# Substitutions in a minibinder against a DUF4262 domain protein

The target is a DUF4262 domain-containing protein from Pseudomonadota.

Target sequence: MNIIRAVALFAASLFSMNTSAKAPLPGFQLPKADSEYDEKVLADIKKVGWHHVHVRAEDGEPSFAYSLGFYANFGQPEIIVFGLPPHIAQQLLNITAIRFAGAKAAYETYTPYDDIAEGMRIAFIPVARQHYREYLGYAGWFYASIKADFPALQMVWPDKQGHFPWEPNYDQSFSRFQLLLDK

Starting minibinder: MRDDDDDLDGIFRALLDFLRRLDGEEDIDDDDDFFDYVDIDADDDEVRRIRRLIRLIILRYMSRL

In silico complex, binder last:
Amino acid sequence: MNIIRAVALFAASLFSMNTSAKAPLPGFQLPKADSEYDEKVLADIKKVGWHHVHVRAEDGEPSFAYSLGFYANFGQPEIIVFGLPPHIAQQLLNITAIRFAGAKAAYETYTPYDDIAEGMRIAFIPVARQHYREYLGYAGWFYASIKADFPALQMVWPDKQGHFPWEPNYDQSFSRFQLLLDK
Amino acid sequence: MRDDDDDLDGIFRALLDFLRRLDGEEDIDDDDDFFDYVDIDADDDEVRRIRRLIRLIILRYMSRL
């Protein structure tokens, strides 16, 4: 009975979101805010194009932060990073947002880049889907209209010698600060 | 071009201030006071300064781990 109207509303929503700087996602709609916090986050995403989520460290688990809006507004994966203070993580995500809003090439996985933190190489790895609910739960809420079908990468920082966890000389004393979500 | 000590001290103090404000709180929304995004149209010099500061902050943070 209302299937035809639902399709029409979907098409109209798609057209209203189609701007030159922002590619709309088929089927994506902003979620309904359920709290004052949700209202601020959604307002910021509308104004700035993204916002961040941080989760404090708990017993045996490191802190982490991730982006909201990179996919919806830049057509780029959401980024999660572990084991850094929130202000540091926010600045890493700021630099990434500038790259993604500029529609530059996406980051290749397991490849070091120095355009995030000058003089320190940063790499990205895929986030396996089994980790989405535990680590990207608020993004699952944000993308609920598309059944949480969004791409995500994990930003990985190196040890003091510049090695990444998948390299043989990685200093294992740093492994407890970065859970690898690629498997 | 010298200046790394002054920049690191300011950055370190900002980290300590942030940690103090977050101490004892679990509000995800407290990041609104610190959601200081860099304009997507920011010039290359501003972005480069941020990229340099991020490296120094991360290295200093890692020395405490």
């Amino acid at each position: 009975m209302n299937i035809i109207r639902a399709v029409a509303l979907f098409a109209a929503s798609l057209f209203s979101m189609n701007t030159s700087a922002k590619a709309p996602l088929p089927g994506f709609q902003l979620p309904k805010a359920d709290s004052e916090y949700d209202e601020k986050v959604l307002a910021d995403i509308k104004k700035v194009g993204w916002h961040h989520v941080h989760v404090r460290a708990e017993d045996g688990e490191p802190s982490f932060a991730y982006s909201l809006g990179f996919y919806a507004n830049f057509g780029q994966p959401e980024i999660i990073v572990f084991g850094l203070p929130p202000h540091i993580a926010q600045q890493l995500l700021n630099i990434t947002a500038i790259r993604f809003a500029g529609a530059k090439a996406a980051y290749e996985t397991y490849t070091p880049y120095d355009d995030i933190a000058e003089g320190m190489r940063i790499a990205f790895i895929p986030v396996a889907r089994q980790h989405y609910r535990e680590y990207l739960g608020y993004a699952g809420w944000f993308y609920a209209s598309i059944k949480a079908d969004f791409p995500a990468l994990q930003m990985v920082w190196p040890d003091k010698q510049g090695h990444f966890p998948w390299e043989p000389n990685y200093d294992q004393s740093f492994s407890r600060f970065q859970l690898l979500l690629d498997k | 071009m010298r200046d790394d000590d002054d920049d690191l001290d300011g950055i370190f103090r900002a980290l300590l201030d942030f940690l103090r404000r977050l101490d004892g709180e679990e509000d995800i929304d407290d990041d609104d006071d610190f959601f200081d995004y860099v304009d997507i149209d920011a010039d290359d010099d501003e972005v480069r300064r941020i990229r340099r500061l991020i490296r120094l902050i991360i290295l200093r943070y890692m020395s405490r781990l």

Every structure and effect described here comes from computational prediction, not from measurement.

## Mutant 1: L59F

L59F is computed to be essentially neutral, so the parent sequence (the best design so far) stays as it is. L59, in the binder's second helix, lies against target M120, and phenylalanine does the same. The contact appears to tolerate a larger hydrophobic side chain without profiting from it.

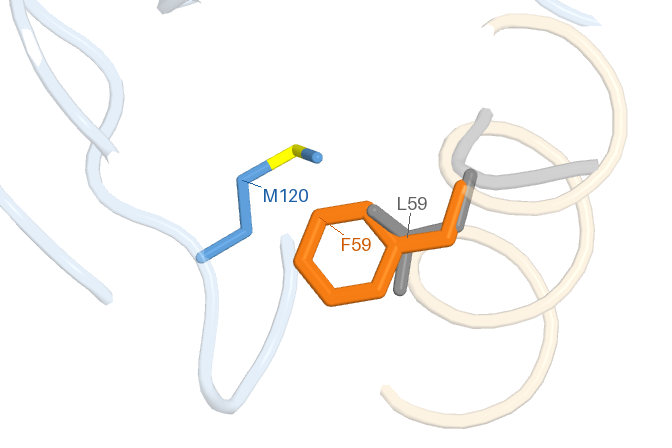
L59F beside target M120, with the old side chain in gray, the new one in orange and the target in blue. Only one of the repeated predictions is pictured each time, with dashes for its possible hydrogen bonds; only those that persist from model to model count as bonds in the text.

## Mutant 2: I57P/I58H

Together, I57P/I58H are computed to be unfavorable. Both parent isoleucines sit in the second helix and touch target I88, with I58 also reaching target L92 and M120. The mutant cannot be placed reliably on the target. Proline may disrupt the helix, and histidine may be too polar for this hydrophobic patch, but their effects cannot be separated.

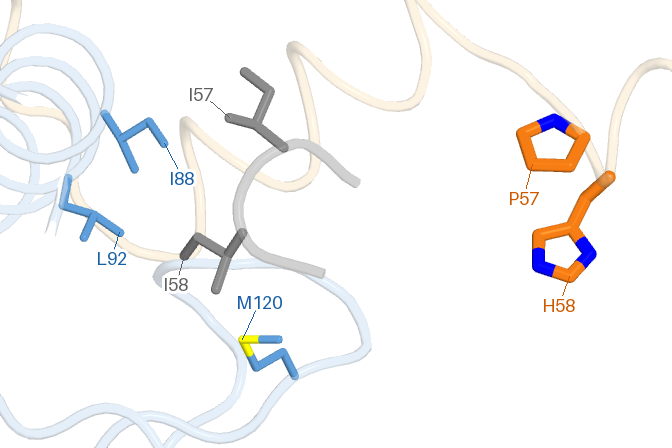
I57P/I58H, superimposed on the earlier design's pose, with target I88, L92 and M120.

## Mutant 3: F18L/I40P/R55G

F18L/I40P/R55G is computed to be strongly favorable and becomes the parent sequence. In the first helix, F18 has no consistent partner, while L18 grazes target H87. In the loop between the helices, proline keeps only a trace of I40's contact with target A101. In the second helix, R55 rests against target G119, whereas G55 just brushes target A117 and E118.

Binder F34 gains a contact with target Q90, but binder R51 loses a hydrogen bond to the target D114 backbone and its packing against E118, and binder L59 leaves target M120. These contacts do not explain so large a gain. Removing bulk or stiffening the loop might help the binder settle, but no single substitution can be credited.

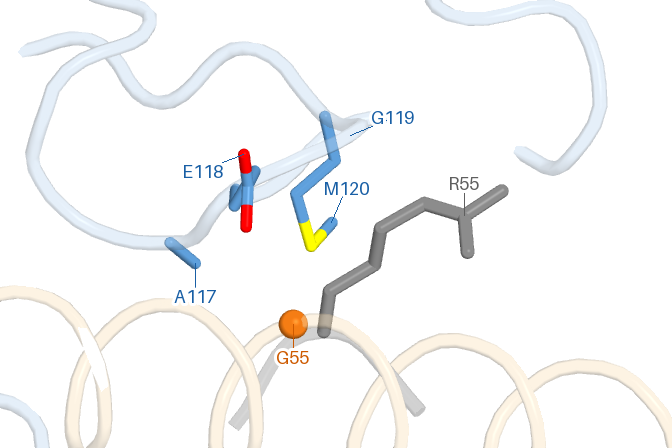
R55G with target A117, E118, G119 and M120.

## Mutant 4: I11Q

The effect of I11Q is computed to be unfavorable. I11, in the first helix, leans on target Q91, and the new glutamine finds no lasting partner. Although Q91 has a polar tip, its methylene groups offer a nonpolar surface, which probably suits isoleucine better.

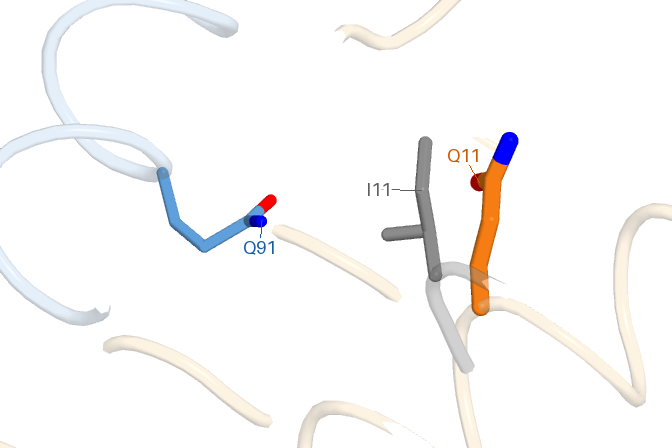
I11Q with target Q91.

## Mutant 5: I58R

I58R comes out as strongly unfavorable in the computation. Isoleucine nestles among target I88, L92 and M120, whereas with arginine the binder's placement becomes uncertain. Burying a long, charged side chain among nonpolar residues is costly, which is the likely reason.

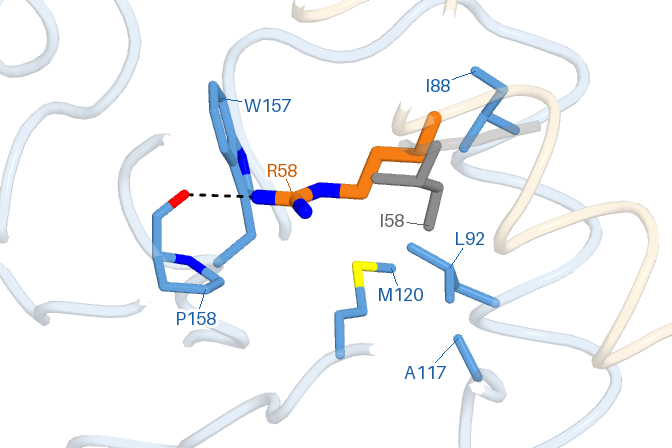
I58R with target I88, L92, A117, M120, W157 and P158.

## Mutant 6: R2E

For R2E, the computed effect is negligible, and the parent sequence is kept. Neither arginine nor glutamate at the start of the first helix engages the target consistently, which presumably explains why reversing the charge matters so little.

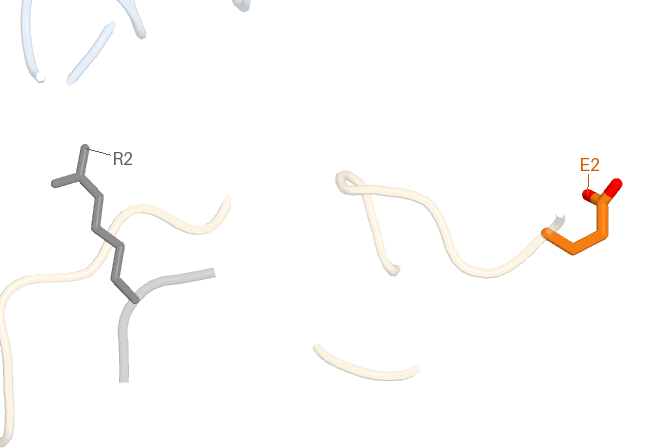
R2E, with the old binder superimposed on the new pose and no target residue near enough to show.

## Mutant 7: L65Q

L65Q is computed to be favorable and joins the parent sequence. At the binder's C-terminus, leucine contacts target W157 and F177, while glutamine retains only F177. Meanwhile, binder L59 returns to target M120. A polar residue may suit a chain end that is likely to be partly exposed, letting the neighboring helix sit better.

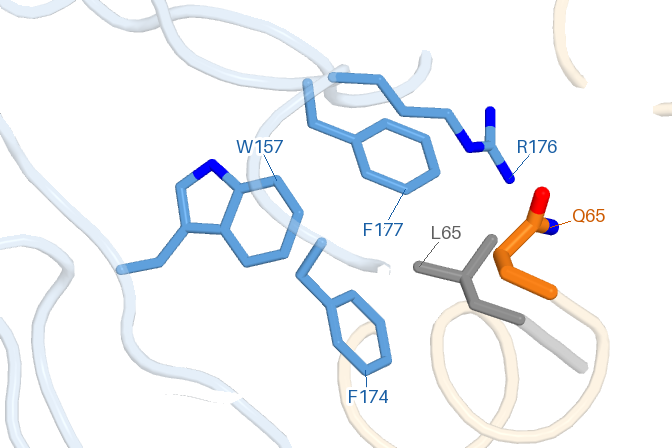
L65Q with target W157, F174, R176 and F177.

## Mutant 8: F35Y

F35Y is computed to be highly unfavorable. From the binder's loop, F35 fits into a site formed by target D44, V48, W50, H51 and H52. Tyrosine loses this site and only skims target Q90. The sole chemical difference is a hydroxyl, so the site probably lacks either room or a hydrogen-bonding partner for it.

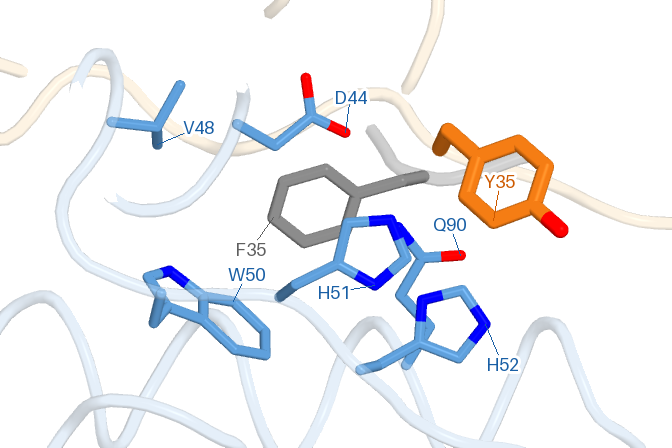
F35Y with target D44, V48, W50, H51, H52 and Q90.

## Mutant 9: F35Y/L59A

The pair F35Y/L59A is also computed to be strongly unfavorable. Y35 holds on to target H51 and H52 but loses D44, V48 and W50, and the short A59 hardly reaches target M120. Binder Y37 picks up target W50 and H51 and a hydrogen bond to the H52 backbone, evidently without compensating. F35Y alone already causes a large drop, so the cost of L59A remains unknown.

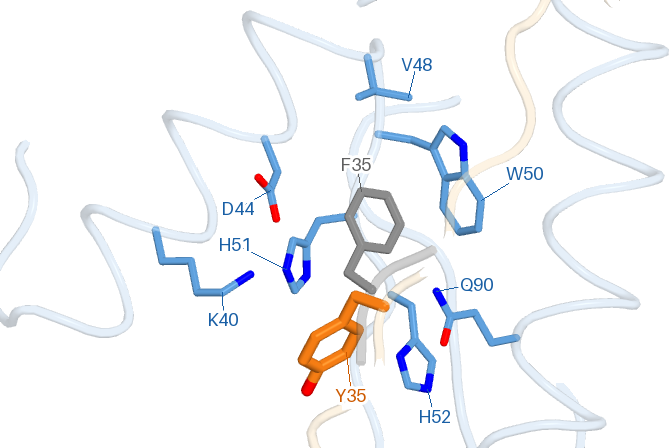
F35Y with target K40, D44, V48, W50, H51, H52 and Q90.

## Mutant 10: D3S/D33Y

With D3S/D33Y, the computed result is unfavorable. Position 3, in the first helix, stays clear of the target either way. In the loop, D33 hydrogen bonds to target H52, and tyrosine offers no stable replacement. Binder R51 also loses contact with target D115. The missing hydrogen bond is a plausible cause, though neither substitution is tested alone.

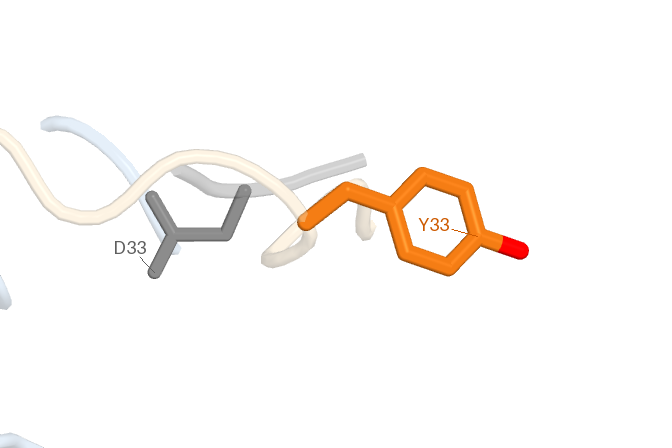
D33Y, with the old binder superimposed on the new pose and no target residue within drawing range.

## Mutant 11: I58L

I58L is computed to be unfavorable. Leucine keeps target I88, L92 and M120 and adds L84. Binder Y61 gains contact with target I88 and a hydrogen bond to the target G83 backbone, and binder M62 reaches target M120. These added contacts do not account for the decline. Taken with the histidine and arginine mutants, it suggests that the site favors isoleucine's particular shape as well as its hydrophobicity.

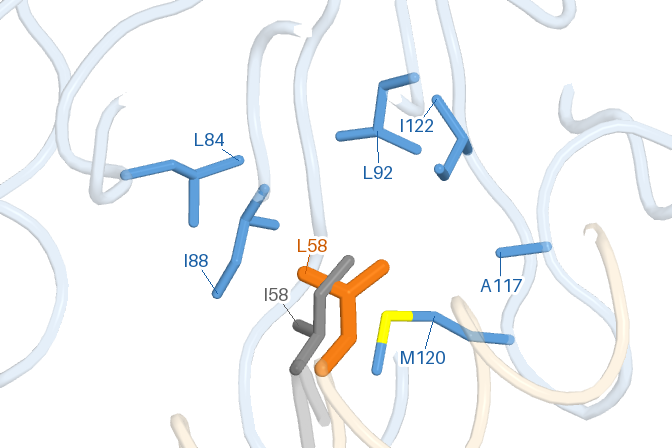
I58L with target L84, I88, L92, A117, M120 and I122.

## Mutant 12: D41N/R52K

The combination D41N/R52K is computed to be favorable and is carried into the parent sequence. Loop position 41 has no regular target partner before or after. In the second helix, lysine lies against target E118 as arginine does, keeping a positive charge beside that acid.

Elsewhere, binder A14 gains target H87, binder I54 gains target A117, and binder Y61 hydrogen bonds to the target G83 backbone, while binder I28 leaves target P85. A small adjustment of both helices may underlie the gain, but either substitution could be responsible.

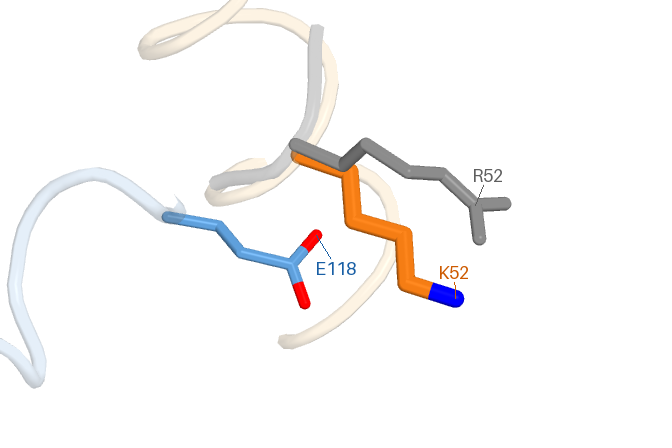
R52K with target E118.

## Mutant 13: M62I

Computation rates M62I as unfavorable. Near the end of the second helix, methionine contacts target W157, D159, K160 and F174, and isoleucine keeps all but D159. Binder I54, L59 and Y61 lose target A117, M120 and F177, respectively, while binder I28, I50 and I58 gain target P85, I95 and L92. The shorter, β-branched side chain probably follows this surface less well than flexible methionine, shifting the helix.

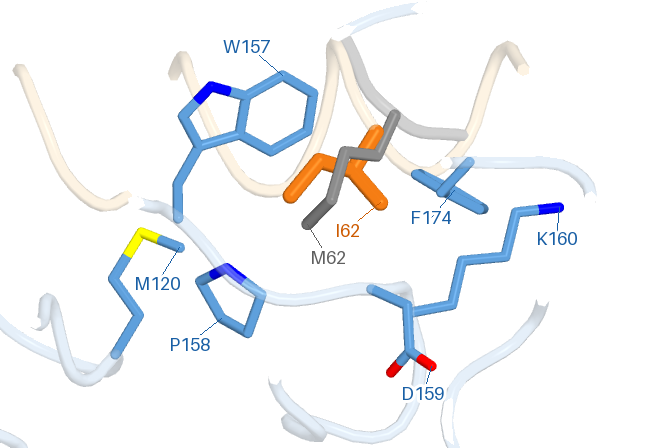
M62I with target M120, W157, P158, D159, K160 and F174.

## Mutant 14: L15Y

L15Y is computed to be unfavorable by a wide margin. Leucine in the first helix rests on target Q91, a contact that tyrosine fails to maintain. Binder I11, A14 and L18 also lose target Q91, H87 and I88, respectively, while binder R21, L22 and I50 pick up target H87, P85 and I95. This pattern suggests that the bulky ring displaces the first helix.

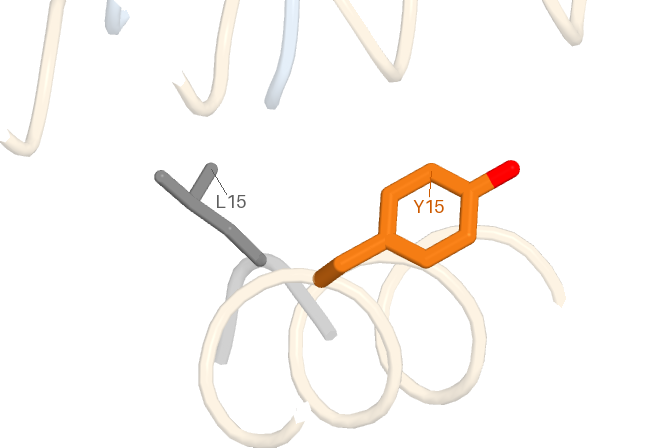
L15Y, with the old binder superimposed on the new pose and no target residue close enough to appear.

## Mutant 15: F35Y

On the updated parent sequence, F35Y is again computed to be strongly unfavorable. Of the target site that holds phenylalanine, tyrosine retains only H52. Binder F34 loses its backbone hydrogen bond to target H52, and binder I11 and A14 lose target Q91 and H87. New contacts from binder I28, Y37 and I58 to target P85, W50 and L92 do not make up for this. Tyrosine sits differently in each mutant that carries it but never reproduces phenylalanine's fit.

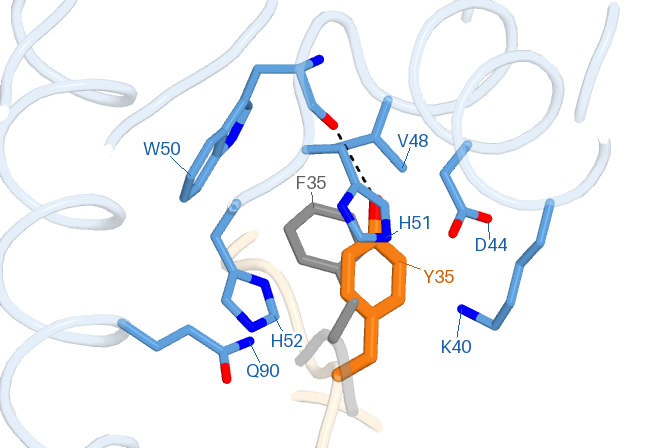
F35Y with target K40, D44, V48, W50, H51, H52 and Q90.

## The resulting design

The best design is mutant 12, which carries F18L/I40P/D41N/R52K/R55G/L65Q. It is computed to be far more favorable than the starting sequence, and its interface is predicted with confidence.

Final sequence: MRDDDDDLDGIFRALLDLLRRLDGEEDIDDDDDFFDYVDPNADDDEVRRIRKLIGLIILRYMSRQ

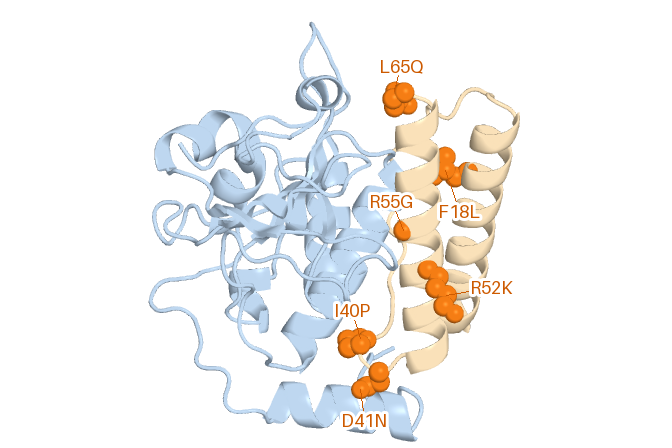
The final complex, with the target in pale blue, the binder in pale orange and the side chains that differ from the start as orange spheres.

## What the predictions favor on this target

In the binder's loop, the predictions favor phenylalanine at position 35, fitted against target D44, V48, W50, H51 and H52. Around it, the backbones of binder F34, D36 and V38 hydrogen bond to target H52, Q90 and N94, and binder D32 forms a salt bridge with target R56, although these interactions are not probed directly. Keeping aspartate at binder position 33 also looks prudent.

In the second helix, they favor isoleucine at 58 for the hydrophobic patch around target I88 and M120, and flexible methionine at 62 beside target W157 and F174. Position 59 accepts leucine or phenylalanine, and the terminal position 65 prefers polar glutamine to leucine. In the first helix, aliphatic I11 and L15 are favored against target Q91. F18L/I40P/R55G and D41N/R52K are supported only as sets.

The changes to avoid in the binder are tyrosine at 35 or 15, a polar residue such as glutamine at 11, charge at 58, and probably proline within the second helix. Even the conservative I58L and M62I are predicted to set the design back, so matching the target's shape appears to matter more than simply adding contacts.